# A minibinder for the Marthavirus ssDNA binding protein

The target was a single-stranded DNA binding protein from Marthavirus, or possibly one domain of it. Its site combined aromatic and aliphatic side chains with several acidic ones, spread over helices, strands and loops.

Target sequence: MLTQAQAVEQAKAELGKDWDERRGTFDVAIELEDDQDFVVIAGAREWLVDQNLDYATYDDSFYWMDKRSGELREGSQMNEPDITKMSKTRRIDGKPTDFDESDDEE

Starting binder, 72 residues: PPPPENEEDYVRQMLAFYVVDFLRLYGLDPASEDAIAASLAKVRADPELNRKYEDFMNFSEKYFRFRLRRRQ

Predicted complex (target, then binder):
């Protein structure tokens, strides 16, 4: 299976092919996973890491990366299976997820 | 589109896009502010549809706030 570091390298290579450097410095964030997939978010480092609002995007895309193959597929908040899967992910660093800390849980 | 003014503005703008997408998914008219308002009134009048709407909007807000957090 791919490690997180291998997943980052592979995601950068695939998702960065058509990146326009005028949008910022291309980077990938992999912070969530489940047993099968990594959650991959790609975009400007200035937004993903530095939270600089000048680089914020209205693109809400994320990707599932298969841990065995490294194959990427786009996910969507409009797809109920993707919402359900995302709500069951865990942080790779082992800390509690934000999805489970809300008072909105019944 | 212009950069958001702050984190709340970002979340608000993104959720506005998702209102349109939700309405389209359920066959309601999102073509204008008046159409959106009328469509949302129909959503609120249908308890099952309103629950789906509330769940979708709540998850979307959690997701966007997750994207805004500083990575450690």
């Amino acid at each position: 299976m791919l490690t997180q570091a291998q997943a980052v390298e592979q995601a950068k290579a695939e998702l960065g092919k058509d990146w326009d450097e005028r949008r910022g410095t291309f980077d990938v964030a992999i912070e969530l996973e489940d047993d099968q997939d990594f959650v991959v978010i790609a975009g400007a480092r200035e937004w993903l890491v530095d939270q600089n609002l000048d680089y914020a995007t209205y693109d809400d895309s994320f990707y599932w990366m298969d841990k065995r193959s490294g194959e990427l597929r786009e996910g969507s908040q409009m797809n109920e299976p993707d919402i359900t899967k995302m709500s069951k992910t865990r942080r790779i660093d082992g800390k509690p997820t934000d999805f489970d800390e809300s008072d909105d849980e019944e | 589109p212009p950069p958001p003014e702050n984190e709340e503005d970002y979340v608000r703008q993104m959720l506005a896009f998702y209102v349109v997408d939700f309405l389209r998914l359920y066959g309601l008219d999102p073509a204008s502010e008046d159409a959106i308002a009328a469509s949302l009134a129909k959503v609120r009048a249908d308890p099952e549809l309103n629950r789906k709407y509330e769940d979708f909007m709540n998850f979307s807000e959690k997701y966007f706030r997750f994207r805004l957090r500083r990575r450690q």

Binder helix 1 lay against target Trp47, Tyr58 and Asp60, while helix 3 ran past target Gln77, Met78, Ile83 and Phe99. Nothing here was measured: every structure and outcome was computed. Each design was made from the best design so far and compared with it, and only improvements were carried forward.

## The helix faces and the N-terminal loop

The change p.Phe56Trp, in helix 3, scored level with the starting design. Both rings rested against target Gln77 and Met78, while nearby contacts were both gained and lost. The extra bulk apparently offered no net benefit.

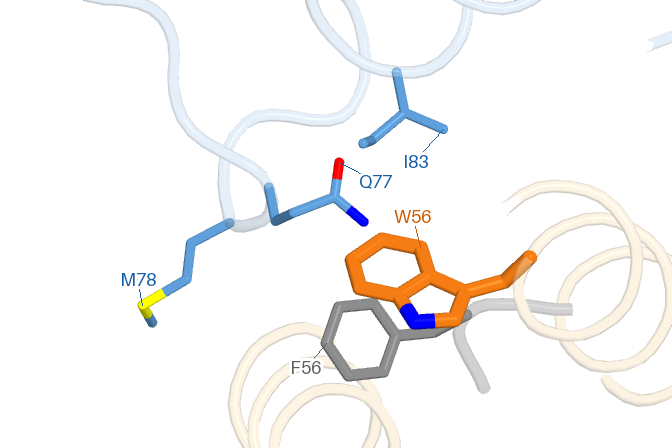
Binder p.Phe56Trp beside target Gln77, Met78 and Ile83, with the old side chain gray, the new one orange and target residues blue. Only one of the repeated predictions is pictured each time, with dashes for its possible hydrogen bonds; the discussion ignores those that don't recur across predictions.

Together, p.Phe17Val and p.Ala31Ser left predicted binding about the same. In helix 1, valine gave up the phenylalanine's contact with target Tyr58, suggesting that the ring was dispensable. Binder loop position 31 had no lasting target contact in either form.

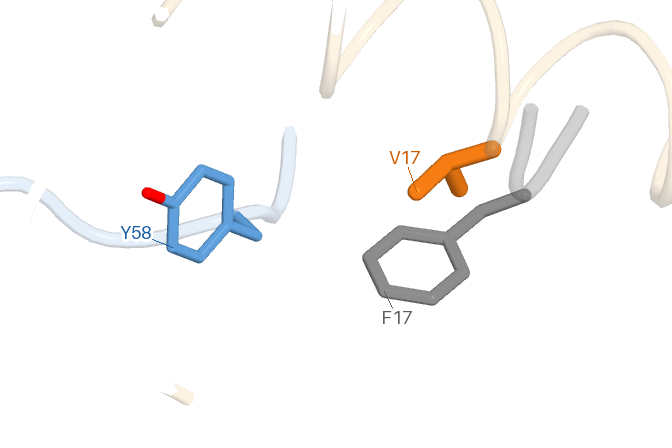
Binder p.Phe17Val beside target Tyr58.

In the N-terminal loop, p.Glu5Gln made little difference to the prediction. The glutamate had only grazed target Leu53, and the uncharged glutamine found no regular partner.

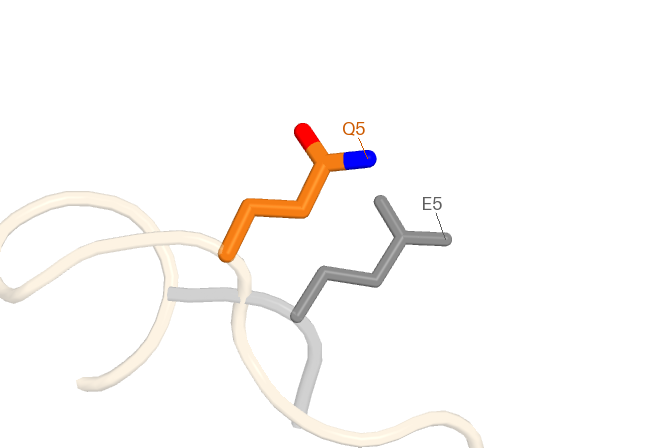
Binder p.Glu5Gln, with no target residue near enough to draw.

Reversing that charge with p.Glu5Arg also came out even. Arginine brushed target Leu53 as glutamate had, so charge seemed unimportant at this peripheral position.

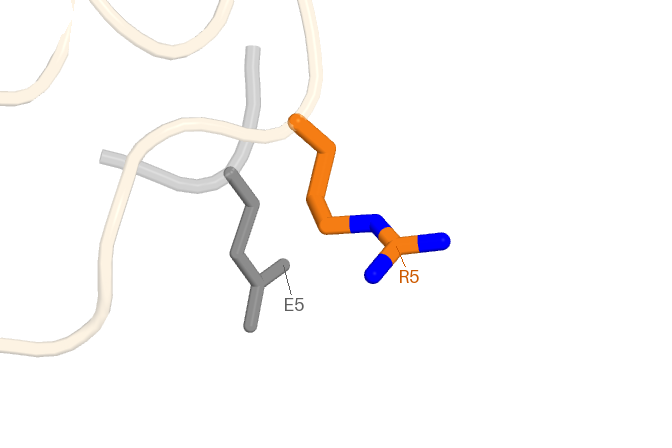
Binder p.Glu5Arg, with no target residue in drawing range.

The pair p.Met14His and p.Phe66Arg was predicted to diminish binding. Binder Met14 had lain against target Tyr58 and Asp60, and binder Phe66 against target Leu32. The new design could not be placed reliably on the target. Making two hydrophobic contact residues polar was a plausible cause, although their effects could not be separated.

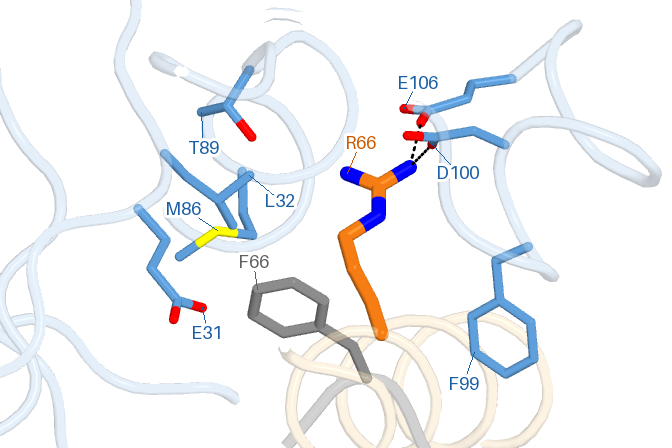
Binder p.Phe66Arg among target residues including Glu31, Leu32, Met86 and Phe99.

A design with p.Tyr18Gln and p.Leu68Tyr scored about the same as the start. Binder Gln18 lost the tyrosine's hydrogen bond to target Asp60 and scarcely reached target Gln77. Binder Tyr68 kept the contact with target Trp47 and the backbone hydrogen bond to target Gln51, and also reached target Leu53. Losses and gains may have offset each other.

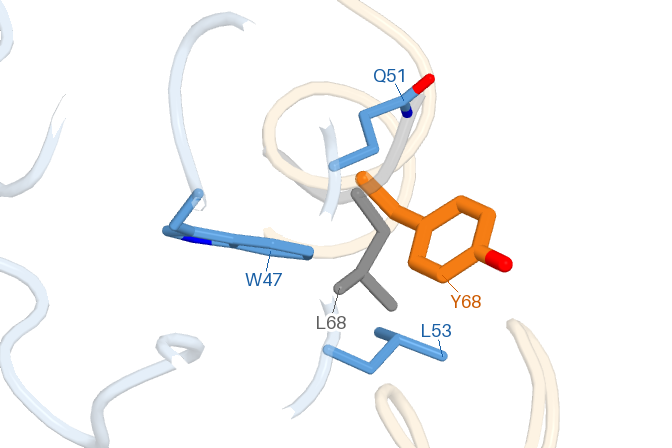
Binder p.Leu68Tyr beside target Trp47, Gln51 and Leu53.

## Helix 3, the tail and the contact with target Tyr58

The change p.Asp55Val was predicted to stabilize the complex and gave the best design so far. Neither side chain held a target contact, so the effect seemed indirect. Nearby, binder Phe56 reached target Ile83, binder Phe59 reached target Ser87, and binder Lys62 hydrogen-bonded to the backbone of target Asp98. Removing a negative charge may also have helped against this acidic target.

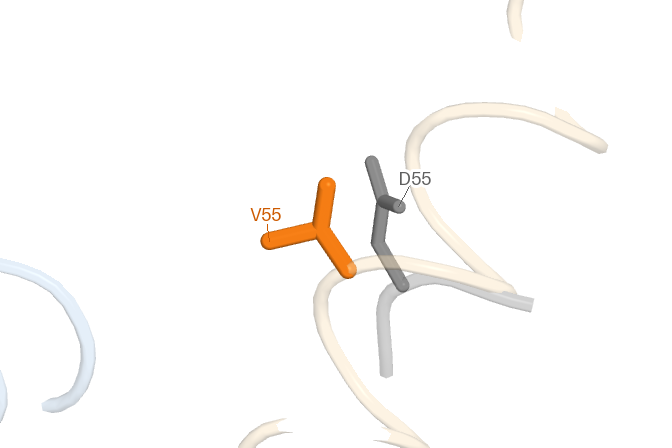
Binder p.Asp55Val, with no target residue close enough to show.

Combining p.Asn6Ile with p.Tyr63Glu put the design far behind in the prediction, and its position on the target became uncertain. Binder Asn6 had only skimmed target Leu53, whereas binder Tyr63 had nestled against target Gln77 and Met86. Exchanging that ring for a carboxylate was the likelier cause, though neither change was tested alone.

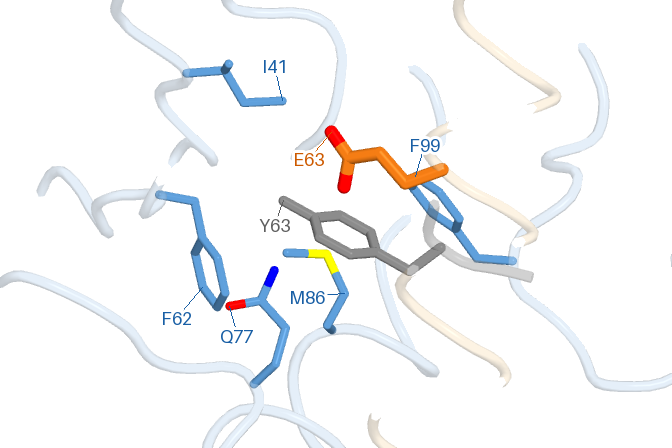
Binder p.Tyr63Glu among target Ile41, Phe62, Gln77, Met86 and Phe99.

In the C-terminal tail, p.Arg70Asp left predicted binding essentially unchanged. Arginine had made only glancing contact with target Gln51, and aspartate made no persistent contact, so there was probably little to lose.

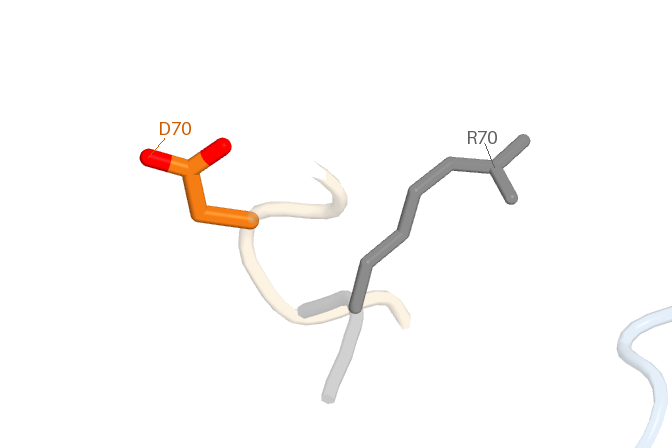
Binder p.Arg70Asp, with the old binder overlaid on the new pose and no target residue near enough to draw.

Back in helix 1, p.Phe17Ala scored above the best design so far and was kept. Alanine lost the contact with target Tyr58, but binder Val55 now met target Ile83, and binder Tyr63 hydrogen-bonded to the backbone of target Asp60. Valine had brought no gain here in an earlier background, so ring removal alone was an incomplete explanation. Alanine's smaller size and stronger preference for helices may have let the binder settle differently.

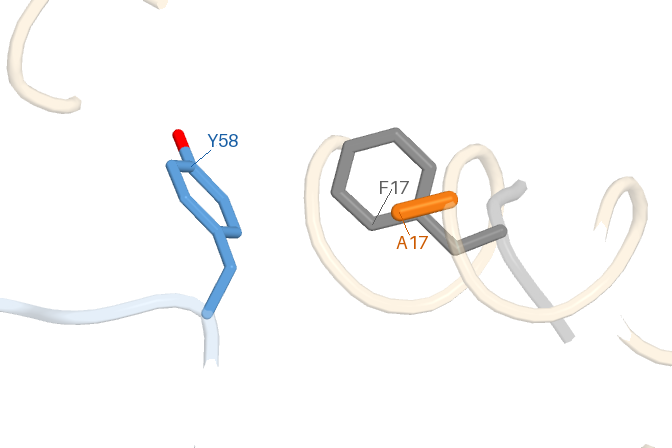
Binder p.Phe17Ala beside target Tyr58.

The change p.Arg51Asn was predicted to destabilize the complex. Arginine had formed a salt bridge from helix 3 to target Glu80, which the shorter, neutral asparagine could not replace. That loss probably outweighed the contacts regained by helix 1.

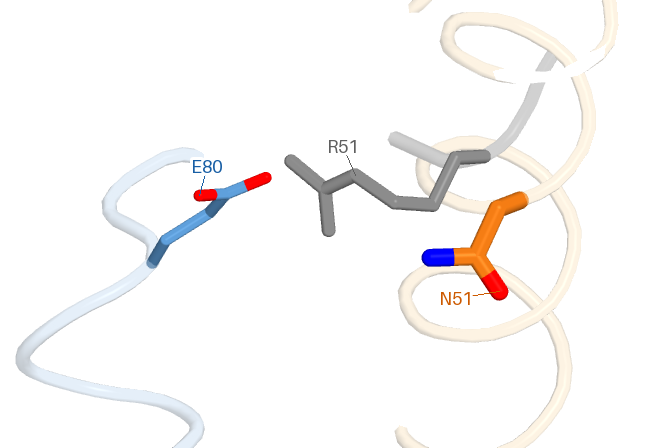
Binder p.Arg51Asn beside target Glu80.

Further along helix 3, p.Asn58His scored far below the best design so far. The asparagine had no consistent target partner, and the histidine design yielded no dependable model of the complex. The contacts did not explain this large drop.

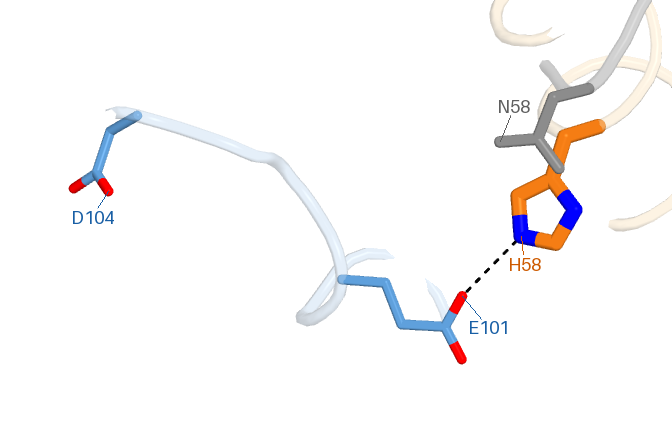
Binder p.Asn58His near target Glu101 and Asp104.

## Around target Asp60, Met78 and Glu31

Together, p.Phe64Tyr and p.Arg70Val were predicted to boost binding, and both were carried forward. Binder Tyr64 stayed against target Asp60 and added a hydrogen bond to it, as a hydroxyl group allows. Binder Arg70, which by now had a salt bridge to target Glu31 and contacts with target Leu48, gave way to a valine touching target Ala29. Either change could have supplied the gain.

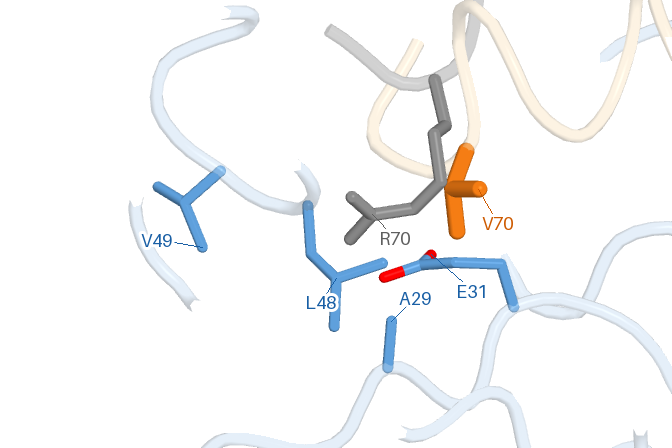
Binder p.Arg70Val among target Ala29, Glu31, Leu48 and Val49.

The design carrying p.Phe56Tyr and p.Arg69Phe came out level in the prediction. Binder Tyr56 added a hydrogen bond to the backbone of target Met78 but lost touch with target Glu80. Binder Phe69 leaned on target Gln51, which arginine had hardly reached. These new contacts brought no evident advantage.

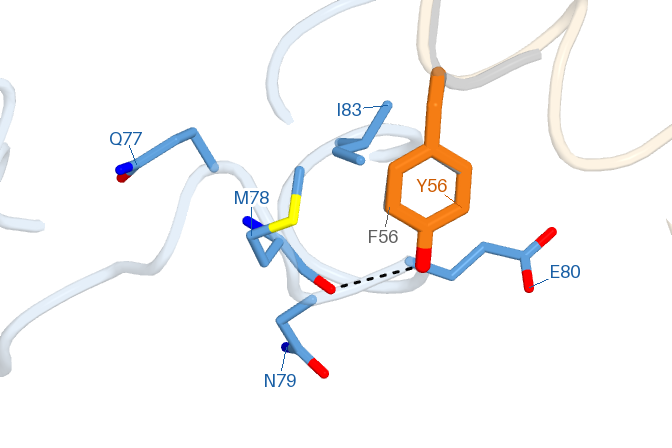
Binder p.Phe56Tyr among target residues including Met78, Glu80 and Ile83.

With p.Lys62Arg and p.Leu68Tyr, the design fell behind in the prediction. Binder Lys62 had touched target Asp98, Phe99 and Glu101, of which arginine retained only Phe99. Binder Tyr68 again added target Leu53. Since that tyrosine had been tolerated in another pair, suspicion fell on the arginine, though without proof.

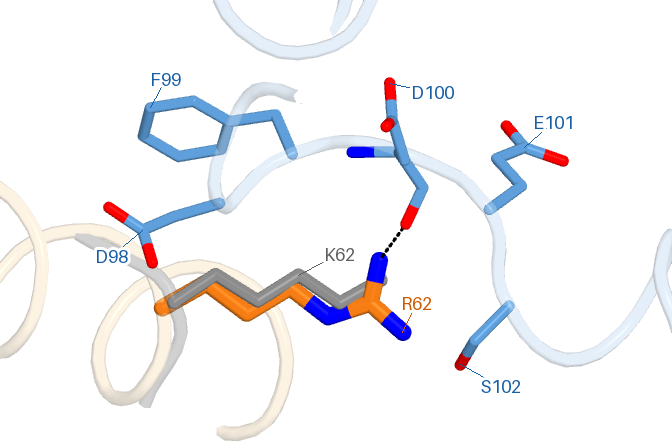
Binder p.Lys62Arg beside target residues Asp98 through Ser102.

The helix 1 changes p.Tyr10Glu and p.Met14Arg were predicted to diminish binding greatly. Glutamate lost the tyrosine's contacts with target Trp47 and Ala56. Arginine formed a salt bridge with target Asp60 and a hydrogen bond to the backbone of target Tyr58. These polar links apparently could not replace the nonpolar packing of the original pair.

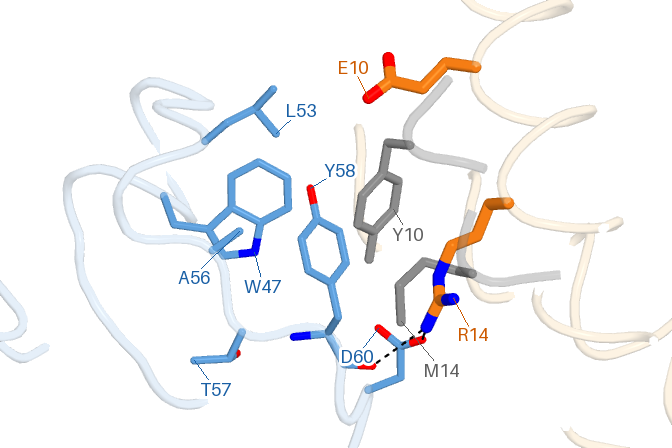
Binder p.Tyr10Glu and p.Met14Arg among target residues including Trp47, Ala56, Tyr58 and Asp60.

The pair p.Tyr18Val and p.Phe56Val came out ahead in the prediction and was retained. Binder Val18 gave up a hydrogen bond to the backbone of target Gln77 and sat against target Tyr58 and Met78. Binder Val56 kept target Met78 but released target Glu80 and Ile83, while binder Asp21 gained a hydrogen bond to target Tyr58. Smaller nonpolar side chains may have allowed a better fit, but neither change could be credited alone.

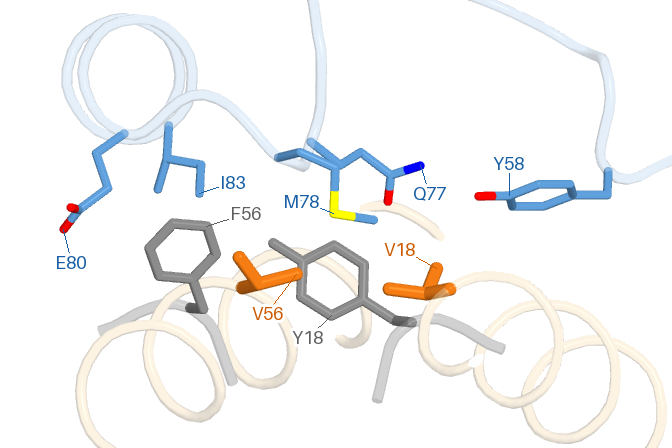
Binder p.Tyr18Val and p.Phe56Val among target Tyr58, Gln77, Met78, Glu80 and Ile83.

Adding p.Asn50Lys and p.Arg71His produced a design that scored on a par with the best design so far. Binder position 50 stayed out of contact. Binder His71 hydrogen-bonded to target Glu31 through its backbone, replacing the arginine's faint contacts without apparent benefit.

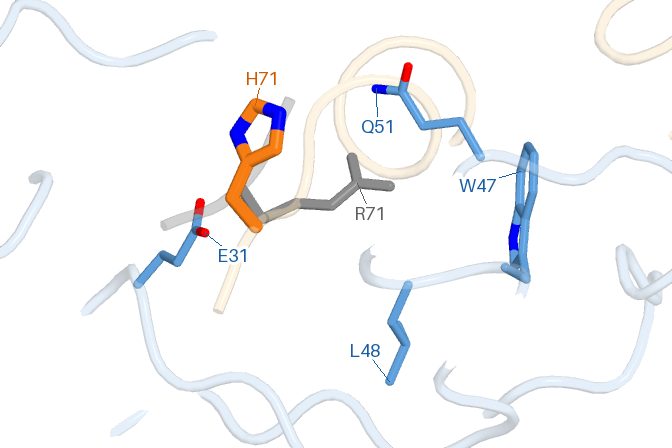
Binder p.Arg71His near target Glu31, Trp47, Leu48 and Gln51.

## The whole interface

The best design overall carried p.Phe17Ala, p.Tyr18Val, p.Asp55Val, p.Phe56Val, p.Phe64Tyr and p.Arg70Val. It scored far above the start, and its interface was modelled with confidence.

Final sequence: PPPPENEEDYVRQMLAAVVVDFLRLYGLDPASEDAIAASLAKVRADPELNRKYEVVMNFSEKYYRFRLRVRQ

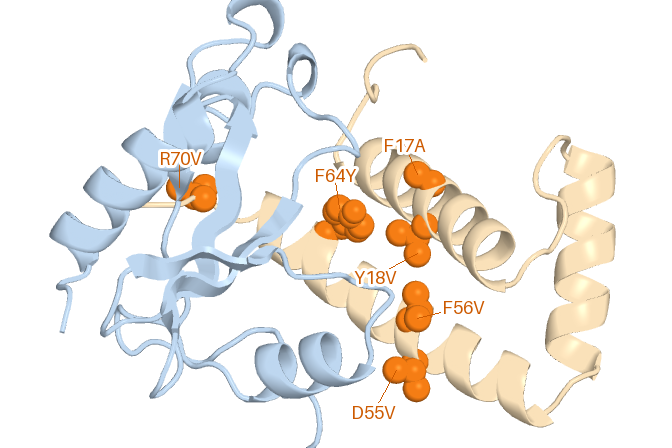
The final complex, with the target pale blue, the binder pale orange and the side chains that differ from the start as orange spheres.

The predictions favored a largely hydrophobic binding face. On helix 1, Tyr10 covered target Trp47, Leu53 and Ala56, and Met14 met target Thr57 and Tyr58. On helix 3, the rings of Phe59, Tyr63 and Phe66 gathered around target Phe99, while Leu68 lay against target Trp47. Small nonpolar residues suited binder positions 17, 18, 55 and 56, beside target Tyr58, Met78 and Ile83.

Polar contacts completed the favored design. Binder Arg51, Lys62, Arg67 and Arg69 formed salt bridges with target Glu80, Glu101, Asp60 and Asp98, respectively, although only Arg51 was tested alone. Binder Asp21 hydrogen-bonded to target Tyr58, and binder Ser60 and Tyr64 to target Gln77.

The predictions disfavored asparagine at binder position 51 and histidine at 58. They also disfavored designs with charged or strongly polar replacements at binder positions 10, 14, 63 and 66, or arginine at 62, though that evidence came from paired changes. Charge at binder position 5 and larger rings at 56 made little predicted difference.